User: Which surface of the target, a cupin domain protein from Micrococcaceae, does this antibody Fv cover?

Target: MHLTIAELDQMVAQEWAKASASNNGRSAIAVLKDGRLRHTLITLLTGCKMNDHEKPESATLQVLRGTIVVSWGGESKTIEHGGLYVLPDAIHNVVAIEDSAFLLTSLAG

Starting design: VH: QVQLQQSGAELVRPGASVTLSCKASGYIFTNSNMHWVKQTPVHGLEWIGTINPFSGETAYNQKFKGKAILTAGKSSSTAYMELRSLTSEDSAVYYCTGPKSLKRYWGQGTLVTVSA VL: DVVMTQTPLSLPVSLGDQASISCRSSQSLDETITELFFHWYLQKPGQSPNLLIYKISDRASGVPDRFSGSGSGTDFTLKISRVEAEDLGVYFCSQIVHRLPTFGGGTKLEIK

Backbone model:
């Protein structure tokens, strides 16, 4: 299955609308589940925060729209649209400093 | 070089409507929300509403629901605010403001004067 | 909704005095969010608001070191160590909560 740029943009707009209706300003939808491999489209509204409560196994985060700040252990990194970030093996949080959409690629389980 | 260029001053009659514009340059228009703010001596700075120019989604201060309508033209990188059913209480300076990253940039303001 | 309350509303000073402006939010916000989004603006006569301090304490480009910001929780302070004539205007604090900007009511700094 292939998603065109237009189809992905439409998913982003739909997920932002869901995030707006949610209490935590966040929405997530699975783009791919194949064995352990996961691609998850996440939207996060400006000034909203997403916390990890477990250390991630190998994962990457790519910002499709907006800008986020990823923080861990007193460190932080600002990731603008198009930026791909390899998540450290550490507990971290994400704050959106613009309304944002990002693709999380991870291993489940 | 972020610039927010607002439309010129408006002198309008009570009961009319007016549409103000805010043209953005120096950043990707669809990546940041645009906010509209009213300023009067009595109330200071009041947030009117916010538009996500990518999705067109809006959020409004309850005080301004029905008064203000926010839209955006993606291709023109321009945000719009229509103010409806104008009264003397709508006379104010109106700003657009749109952050790039953590910093916030303001337009120069548009004076709206509502006079019989 | 979060209300930002500034005191004083008017602050008359002599040149060279220290000035202090307070901003208090009606409820405590997440510390990470506040650290990113709490700002101070100066609006000089006839101008739009200009960023003065961002992220509670960081001076914007070109802002002299006589300006300092501090605070946490619900209480935030802007200090000017030695007021100069160019510092005249109205000072505003601001915060963003769940996309929604809020502003303090403003503090007019005026020379006696």
């Amino acid at each position: 299955m292939h998603l065109t740029i237009a189809e992905l943009d439409q998913m982003v707009a739909q997920e932002w609308a869901k995030a707006s209706a949610s209490n935590n300003g966040r929405s997530a939808i699975a783009v791919l589940k194949d064995g352990r491999l996961r691609h998850t489209l996440i939207t996060l509204l400006t000034g909203c925060k997403m916390n990890d409560h477990e250390k991630p196994e190998s994962a990457t985060l790519q910002v499709l729209r907006g800008t986020i700040v990823v923080s861990w252990g007193g460190e932080s990194k600002t990731i603008e649209h198009g930026g791909l970030y390899v998540l450290p093996d550490a507990i971290h949080n994400v704050v959106a400093i613009e309304d944002s959409a990002f693709l999380l690629t991870s291993l489940a389980g | 070089q972020v610039q927010l260029q607002q439309s010129g001053a408006e002198l309008v009659r009570p009961g009319a409507s007016v549409t103000l514009s805010c043209k953005a340059s120096g950043y990707i228009f669809t990546n940041s929300n645009m906010h509209w703010v009213k300023q009067t001596p009595v109330h200071g700075l009041e947030w009117i509403g916010t538009i996500n120019p990518f999705s067109g989604e809006t959020a409004y201060n309850q005080k301004f629901k029905g008064k203000a309508i926010l839209t955006a033209g993606k291709s023109s990188s321009t945000a719009y605010m229509e103010l409806r059913s104008l009264t003397s209480e709508d006379s104010a300076v109106y700003y657009c403001t749109g952050p790039k990253s953590l910093k916030r940039y303001w337009g120069q303001g548009t004076l709206v004067t509502v006079s019989a | 909704d979060v209300v930002m309350t500034q005191t004083p509303l008017s602050l008359p000073v002599s040149l060279g005095d220290q000035a202090s402006i307070s901003c208090r939010s009606s409820q405590s916000l997440d510390e990470t969010i506040t650290e990113l989004f709490f700002h101070w603006y100066l609006q000089k006569p006839g101008q739009s608001p200009n960023l003065l301090i961002y992220k509670i304490s960081d001076r914007a480009s070109g802002v002299p070191d006589r300006f300092s910001g501090s605070g946490s929780g619900t209480d935030f302070t802007l200090k000017i160590s030695r007021v100069e004539a160019e510092d005249l205007g109205v000072y505003f604090c601001s915060q963003i909560v769940h996309r929604l900007p809020t502003f303090g009511g403003g503090t007019k700094l005026e020379i006696k």

Expert: It covers one face of a helix, including Trp16, and neighbouring strands and loops around Thr46, Val95 and Asp99. All structures and outcomes here are computed, with no experimental check. Numbering runs sequentially along each chain. Binder residues are labelled heavy-chain or light-chain; the others belong to the target.

User: The first round makes heavy-chain E57D and light-chain I96L. The glutamate hydrogen-bonds to Ser20, and the isoleucine rests against Thr46. Is binding predicted to strengthen or weaken?

Expert: It is predicted to strengthen, making this the current lead. Both new side chains keep those partners, so the contacts don't explain the gain, and neither mutation can take sole credit.

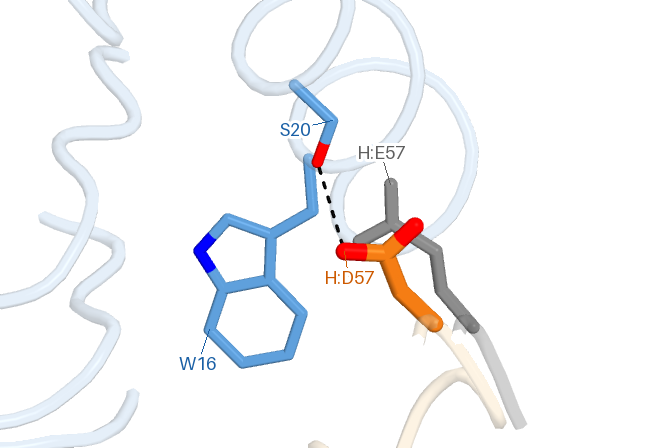
Heavy-chain E57D near Trp16 and Ser20, with old side chains gray, new ones orange and target residues blue. Each close-up shows one of several predicted models, with close polar atoms joined by dashes; the text follows the consensus of the predictions, so the two can differ.

User: Next come heavy-chain P99Y, where proline grazes Glu98, light-chain T32I, where threonine lies against Lys49, and light-chain L100R, at a position without lasting contact. Would they hurt?

Expert: No, they should help, and all are carried forward. The isoleucine settles against Asn93 and Val95, while the tyrosine only skims Ile97 and Glu98 and the arginine finds no partner. Added nonpolar contact on the strand may contribute.

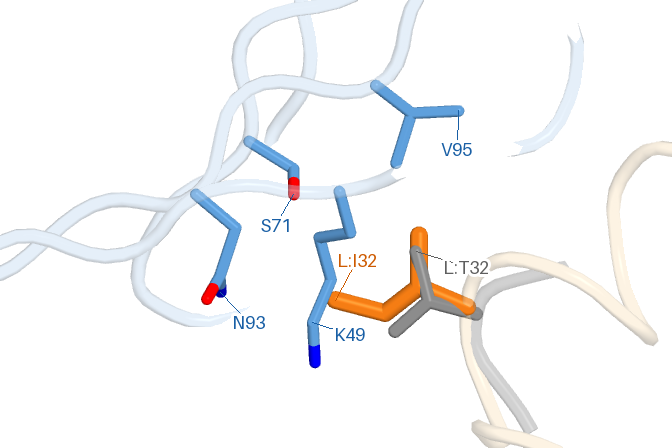
Light-chain T32I with Lys49, Ser71, Asn93 and Val95.

User: With heavy-chain F54L, Y99F and K100R, would the binder hold more firmly? The phenylalanine meets Asp9, Trp16 and Arg65; the tyrosine and lysine both brush Glu98.

Expert: No, less firmly in the prediction. The leucine loses Asp9, position 99 stays marginal, and the arginine forms a salt bridge with Glu98. Losing the broad aromatic ring may outweigh that new bridge.

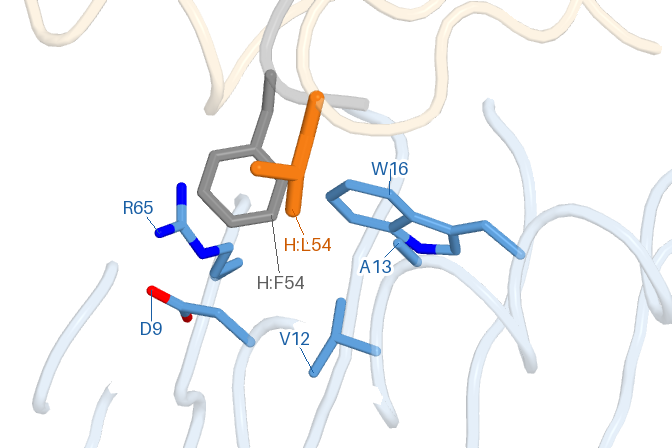
Heavy-chain F54L with Asp9, Val12, Ala13, Trp16 and Arg65.

User: Do light-chain E35L, L96I and P101L lose or gain affinity? Of the old residues, only the leucine has a steady partner, Thr46.

Expert: They lose predicted affinity. The isoleucine hardly reaches Thr46, and the other positions stay out of contact. Branching closer to the backbone may fit less well here, though the mutation isn't isolated.

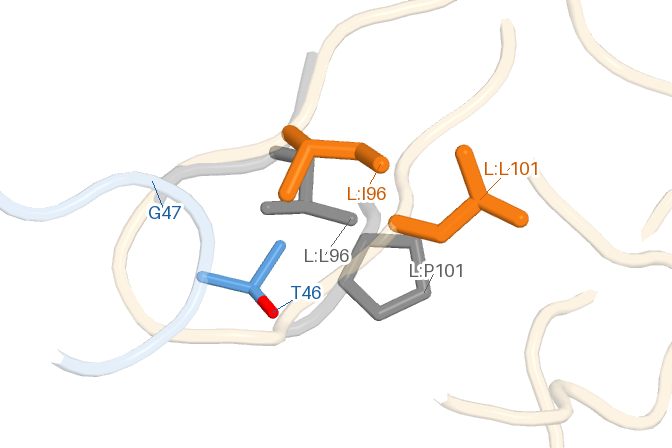
Light-chain L96I and P101L, with Thr46 and Gly47.

User: Does the binder attach better after light-chain L96I and H98N? The leucine touches Thr46. The histidine contacts Gly25 and Cys48 and hydrogen-bonds to the backbone of Ser22, Thr46 and Gly47.

Expert: No, it is predicted to attach far less well. The asparagine holds none of those contacts, and the isoleucine just grazes Gly47. Losing the backbone pairing with this loop is a likely cause.

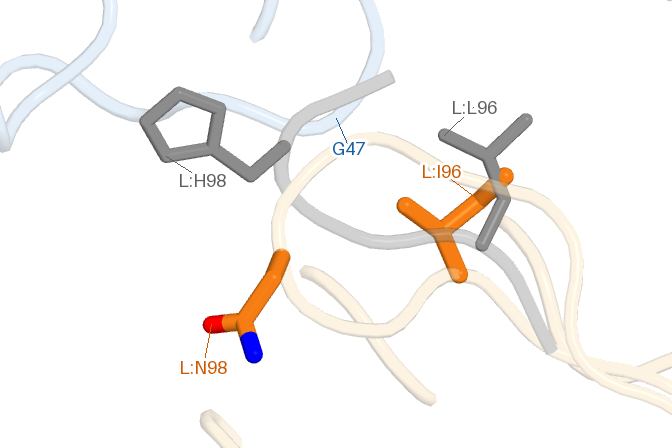
Light-chain H98N and L96I near Gly47, with the old binder overlaid on the new pose.

User: Do heavy-chain N52D and Y99R with light-chain L96R strengthen or weaken binding? The asparagine touches Trp16 and hydrogen-bonds to Asp99, the tyrosine skims Ile97 and Glu98, and the leucine meets Thr46.

Expert: They are predicted to weaken it greatly. The binder can't be placed reliably, so its contacts are unknown. An aspartate beside Asp99 could be repelled, and either arginine could crowd the interface.

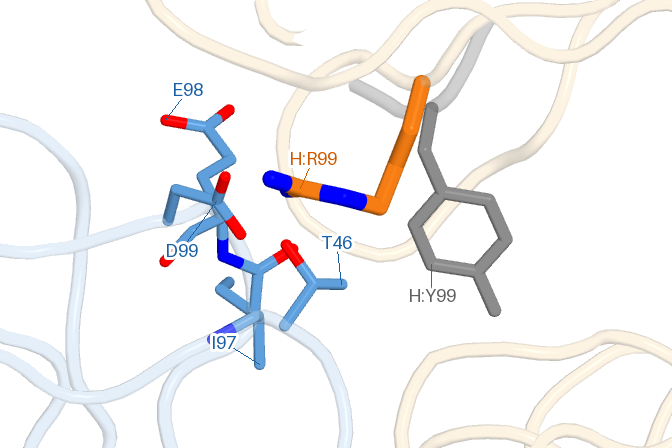
Heavy-chain Y99R overlaid on the earlier pose, with Thr46, Ile97, Glu98 and Asp99.

User: Would heavy-chain N33K and light-chain L36Y hurt? The asparagine hydrogen-bonds to Thr46 and Asp99, and the leucine sits against Val69 and Val95.

Expert: Yes, they are predicted to hurt badly. The lysine touches Asp99 without either hydrogen bond, and the tyrosine trades Val95 for Ile97. A short amide probably fits this polar spot better than a long cation, though the tyrosine's bulk may also matter.

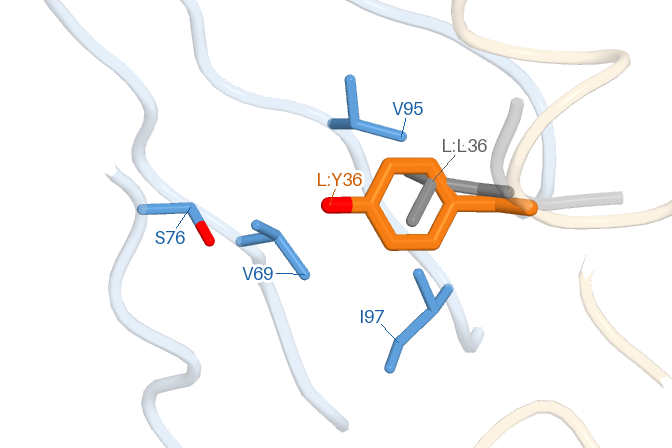
Light-chain L36Y with Val69, Ser76, Val95 and Ile97.

User: Would heavy-chain D57E and light-chain H98R give a firmer hold? In the current lead, the aspartate only brushes the helix around Ser20, while the histidine pairs with the Thr46 and Gly47 backbone.

Expert: No, the modelled hold is about the same, so the current lead stays. The glutamate hydrogen-bonds to Ser20. The arginine preserves the pairing and bonds to the backbone of Ser20, Ser22 and Asn23. Such exposed bonds may gain little over bonds to water.

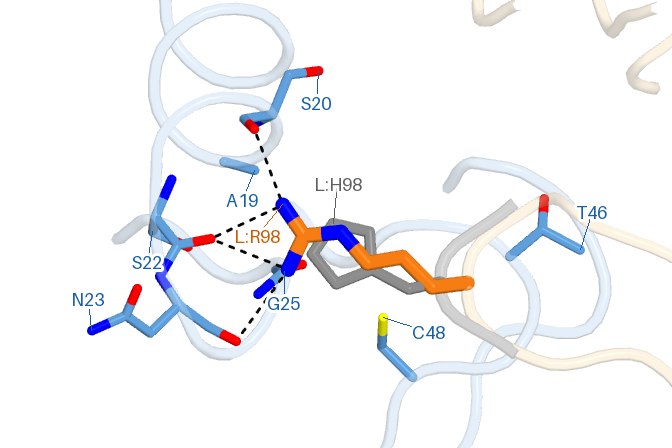
Light-chain H98R with Ser20, Ser22, Asn23, Thr46 and Cys48.

User: Is affinity lost or gained with heavy-chain Y99P plus light-chain I32V and P101L? The tyrosine skims Ile97 and Glu98, the isoleucine meets Asn93 and Val95, and the proline has no steady partner.

Expert: Predicted affinity rises, and this becomes the current lead. The restored heavy-chain proline rests on Glu98, and heavy-chain Asn33 regains a backbone hydrogen bond there. The valine makes only light contact and the leucine none that lasts. The gain may come from how the loops sit, but no single mutation is isolated.

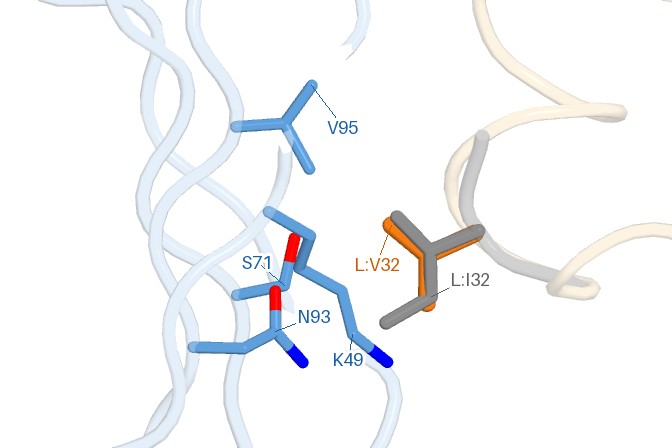
Light-chain I32V with Lys49, Ser71, Asn93 and Val95.

User: Heavy-chain K100R and light-chain T34A and E35K all replace residues that lack stable contact. Does the binder attach better afterwards?

Expert: No, predicted attachment is about as before, and they aren't kept. The arginine forms a salt bridge with Glu80, while the others remain unengaged. A bridge at the rim is probably too exposed to add much.

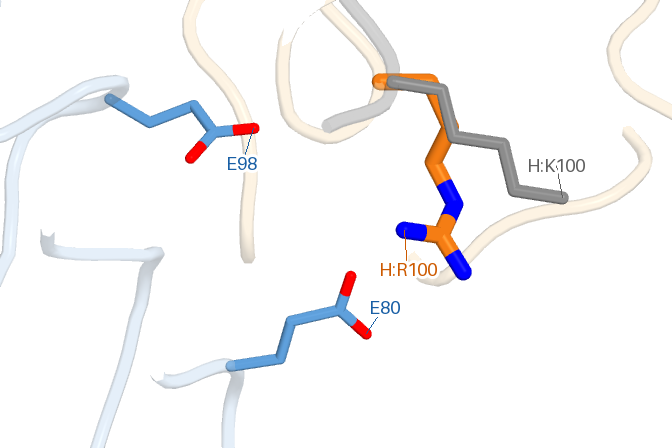
Heavy-chain K100R with Glu80 and Glu98.

User: Do heavy-chain N31H and S55G with light-chain V32T strengthen or weaken binding? The asparagine touches His81, the serine touches Ala13, and the valine lightly meets Lys49, Val95 and their neighbours.

Expert: Neither; predicted binding stays about level, leaving the current lead in place. The histidine adds a hydrogen bond to Arg65 and the threonine one to Lys49, while the glycine gives up Ala13. These positions may be tolerant, or the effects may cancel.

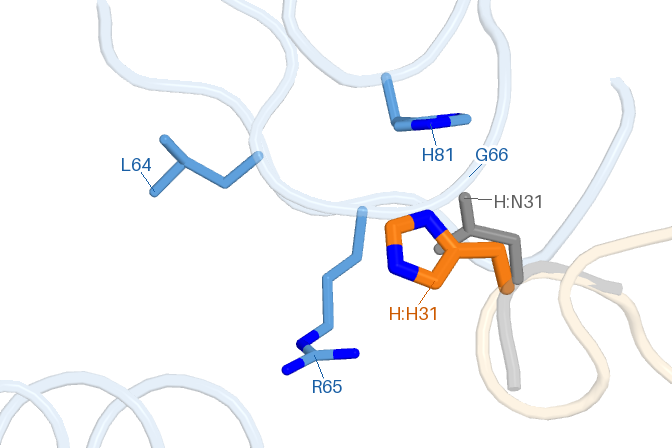
Heavy-chain N31H with Leu64, Arg65, Gly66 and His81.

User: Would heavy-chain F54V and S101N with light-chain L36P hurt? The phenylalanine spans Asp9, Trp16 and Arg65, the serine grazes Glu80, Ile97 and Glu98, and the leucine covers Val69, Val95 and Ile97.

Expert: Yes, the predicted loss is large. The valine keeps only Trp16 and the proline only Ile97, while the asparagine meets Glu80. Shrinking the hydrophobic side chains probably leaves both patches poorly covered.

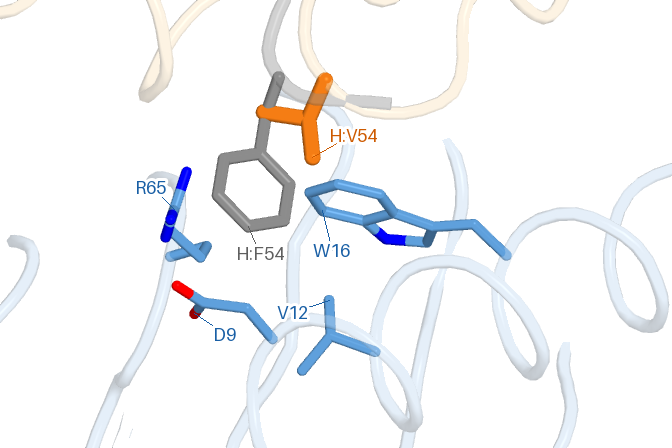
Heavy-chain F54V with Asp9, Val12, Trp16 and Arg65.

User: Would it hold more firmly with heavy-chain S32D and S101L plus light-chain L96I? The first serine lies against Glu98, the second brushes Glu80, Ile97 and Glu98, and the leucine touches Thr46.

Expert: No, a looser hold is expected. The aspartate puts negative charge beside Glu98, which suggests repulsion. The new leucine meets Thr67 and Glu80, and the isoleucine retains Thr46.

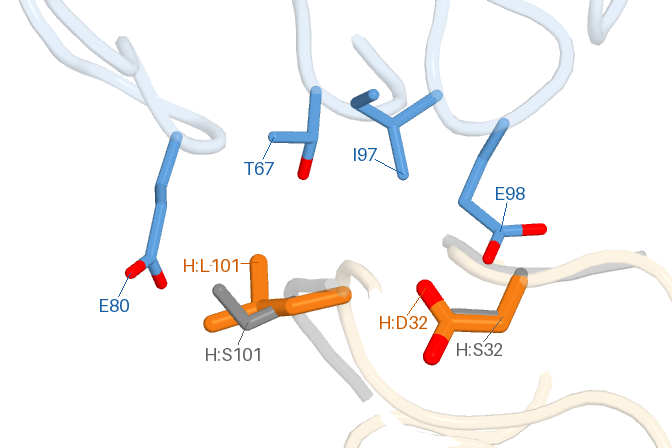
Heavy-chain S101L and S32D with Thr67, Glu80, Ile97 and Glu98.

User: Do heavy-chain S55A and S101Y lose or gain affinity? The first serine contacts Ala13, and the second again only skims Glu80, Ile97 and Glu98.

Expert: They lose affinity in the prediction. The alanine touches Ala13 and Trp16, but the tyrosine scarcely meets Ile97, and heavy-chain Asn33 loses its bond to the Asp99 backbone. The bulky ring may shift the binder without earning contact of its own.

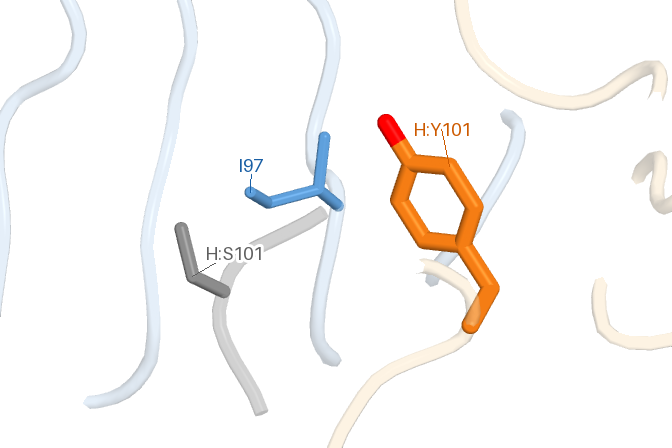
Heavy-chain S101Y near Ile97, with the old binder overlaid on the new pose.

User: Does it attach better after heavy-chain S55M and D57K? The serine sits on Ala13, and the aspartate now hydrogen-bonds to Ser20.

Expert: No, it is predicted to attach less well. The methionine reaches Ala13 and Trp16, but the lysine only grazes Ser20, and light-chain Arg99 also loses its bond there. Ser20 may be better served by an acidic neighbour.

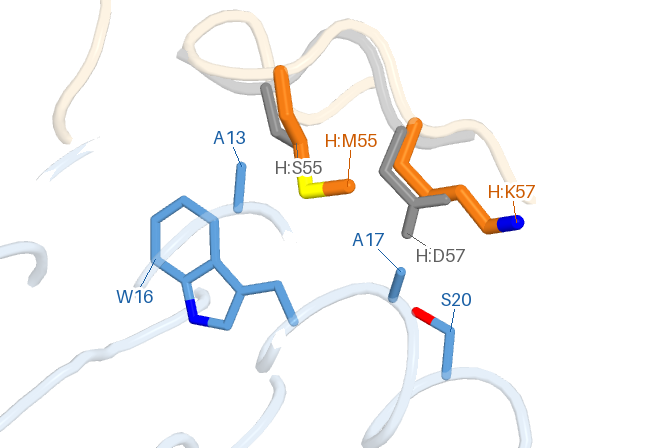
Heavy-chain S55M and D57K with Ala13, Trp16, Ala17 and Ser20.

User: Do heavy-chain F54L and S55E with light-chain L96I strengthen or weaken binding? The old residues touch Asp9, Trp16 and Arg65, then Ala13, then Thr46.

Expert: They are predicted to weaken it sharply. The leucine misses Asp9, the isoleucine loosens on Thr46, and the glutamate lies against Ala13 and Trp16. A charge on that nonpolar face may compound the poorer packing.

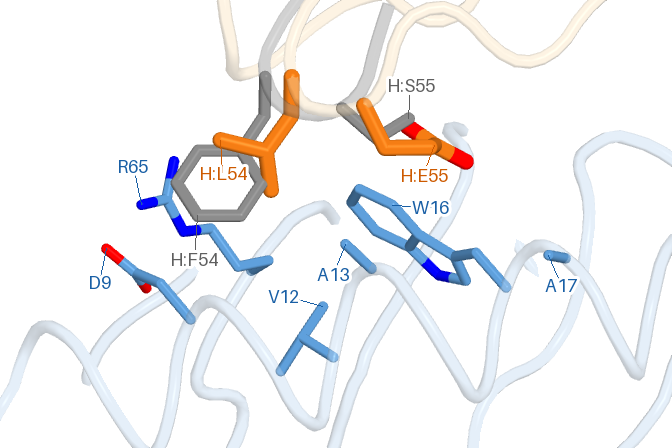
Heavy-chain F54L and S55E with Asp9, Ala13, Trp16 and Arg65.

User: Would heavy-chain F54Y and light-chain L36E hurt? The phenylalanine meets Asp9, Trp16 and Arg65, and the leucine meets Val69, Val95 and Ile97.

Expert: Yes, they are predicted to hurt. Both keep their partners, and the tyrosine adds a hydrogen bond to Asp9. The likelier culprit is the glutamate, since stripping water from a charge to cover hydrophobic residues is costly.

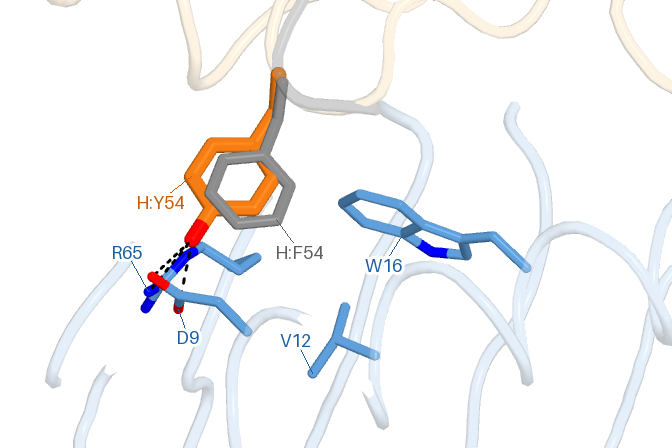
Heavy-chain F54Y with Asp9, Val12, Trp16 and Arg65.

User: Would light-chain E31K, L96I and H98R give a firmer hold? The glutamate has no lasting contact, the leucine touches Thr46, and the histidine meets Cys48 and the Gly47 backbone.

Expert: No, the predicted hold is about the same. The lysine stays unengaged, the isoleucine skims Thr46 and Gly47, and the arginine again bonds to the backbone around Ser22 while pairing with Thr46 and Gly47. Those bonds may offset the looser packing.

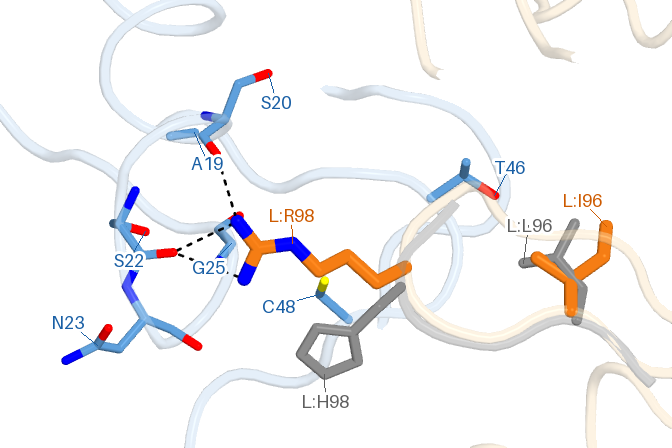
Light-chain H98R and L96I with Ser20, Ser22, Asn23, Thr46 and Cys48.

User: Which design is best overall?

Expert: The one from round nine, which has a confidently modelled interface and is predicted to bind far better than the start. Its net mutations are heavy-chain E57D and light-chain T32V, I96L, L100R and P101L.

Final design: VH: QVQLQQSGAELVRPGASVTLSCKASGYIFTNSNMHWVKQTPVHGLEWIGTINPFSGDTAYNQKFKGKAILTAGKSSSTAYMELRSLTSEDSAVYYCTGPKSLKRYWGQGTLVTVSA VL: DVVMTQTPLSLPVSLGDQASISCRSSQSLDEVITELFFHWYLQKPGQSPNLLIYKISDRASGVPDRFSGSGSGTDFTLKISRVEAEDLGVYFCSQLVHRRLTFGGGTKLEIK

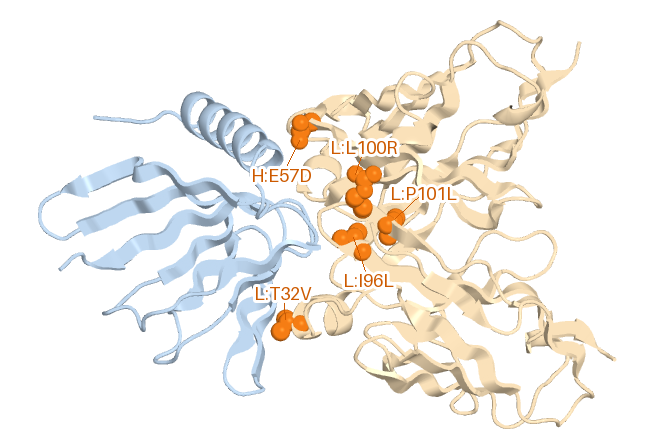
The final complex, with the target pale blue, the binder pale orange and side chains that differ from the start as orange spheres.

User: What does this target want from a binder?

Expert: Since mutations always came in groups, each preference is an inference. On the helix, the predictions favor an aromatic ring at heavy-chain 54 against Trp16, a small neutral residue at 55 and an acid at 57 near Ser20. Around Asp99, they favor hydrogen-bonding asparagines at heavy-chain 33 and 52, and light-chain Arg99 keeps its salt bridge there.

The patch of Val69, Val95 and Ile97 suits leucine at light-chain 36, supported by light-chain Ile33 and Phe37 and heavy-chain Leu102. The Thr46 loop suits leucine at light-chain 96, with histidine or arginine at 98 preserving the backbone pairing.

The predictions disfavor smaller side chains on the hydrophobic patches, charges against them, acids beside Glu98 or Asp99, and bulk at heavy-chain 101. Extra polar contacts at the rim bring no clear predicted gain.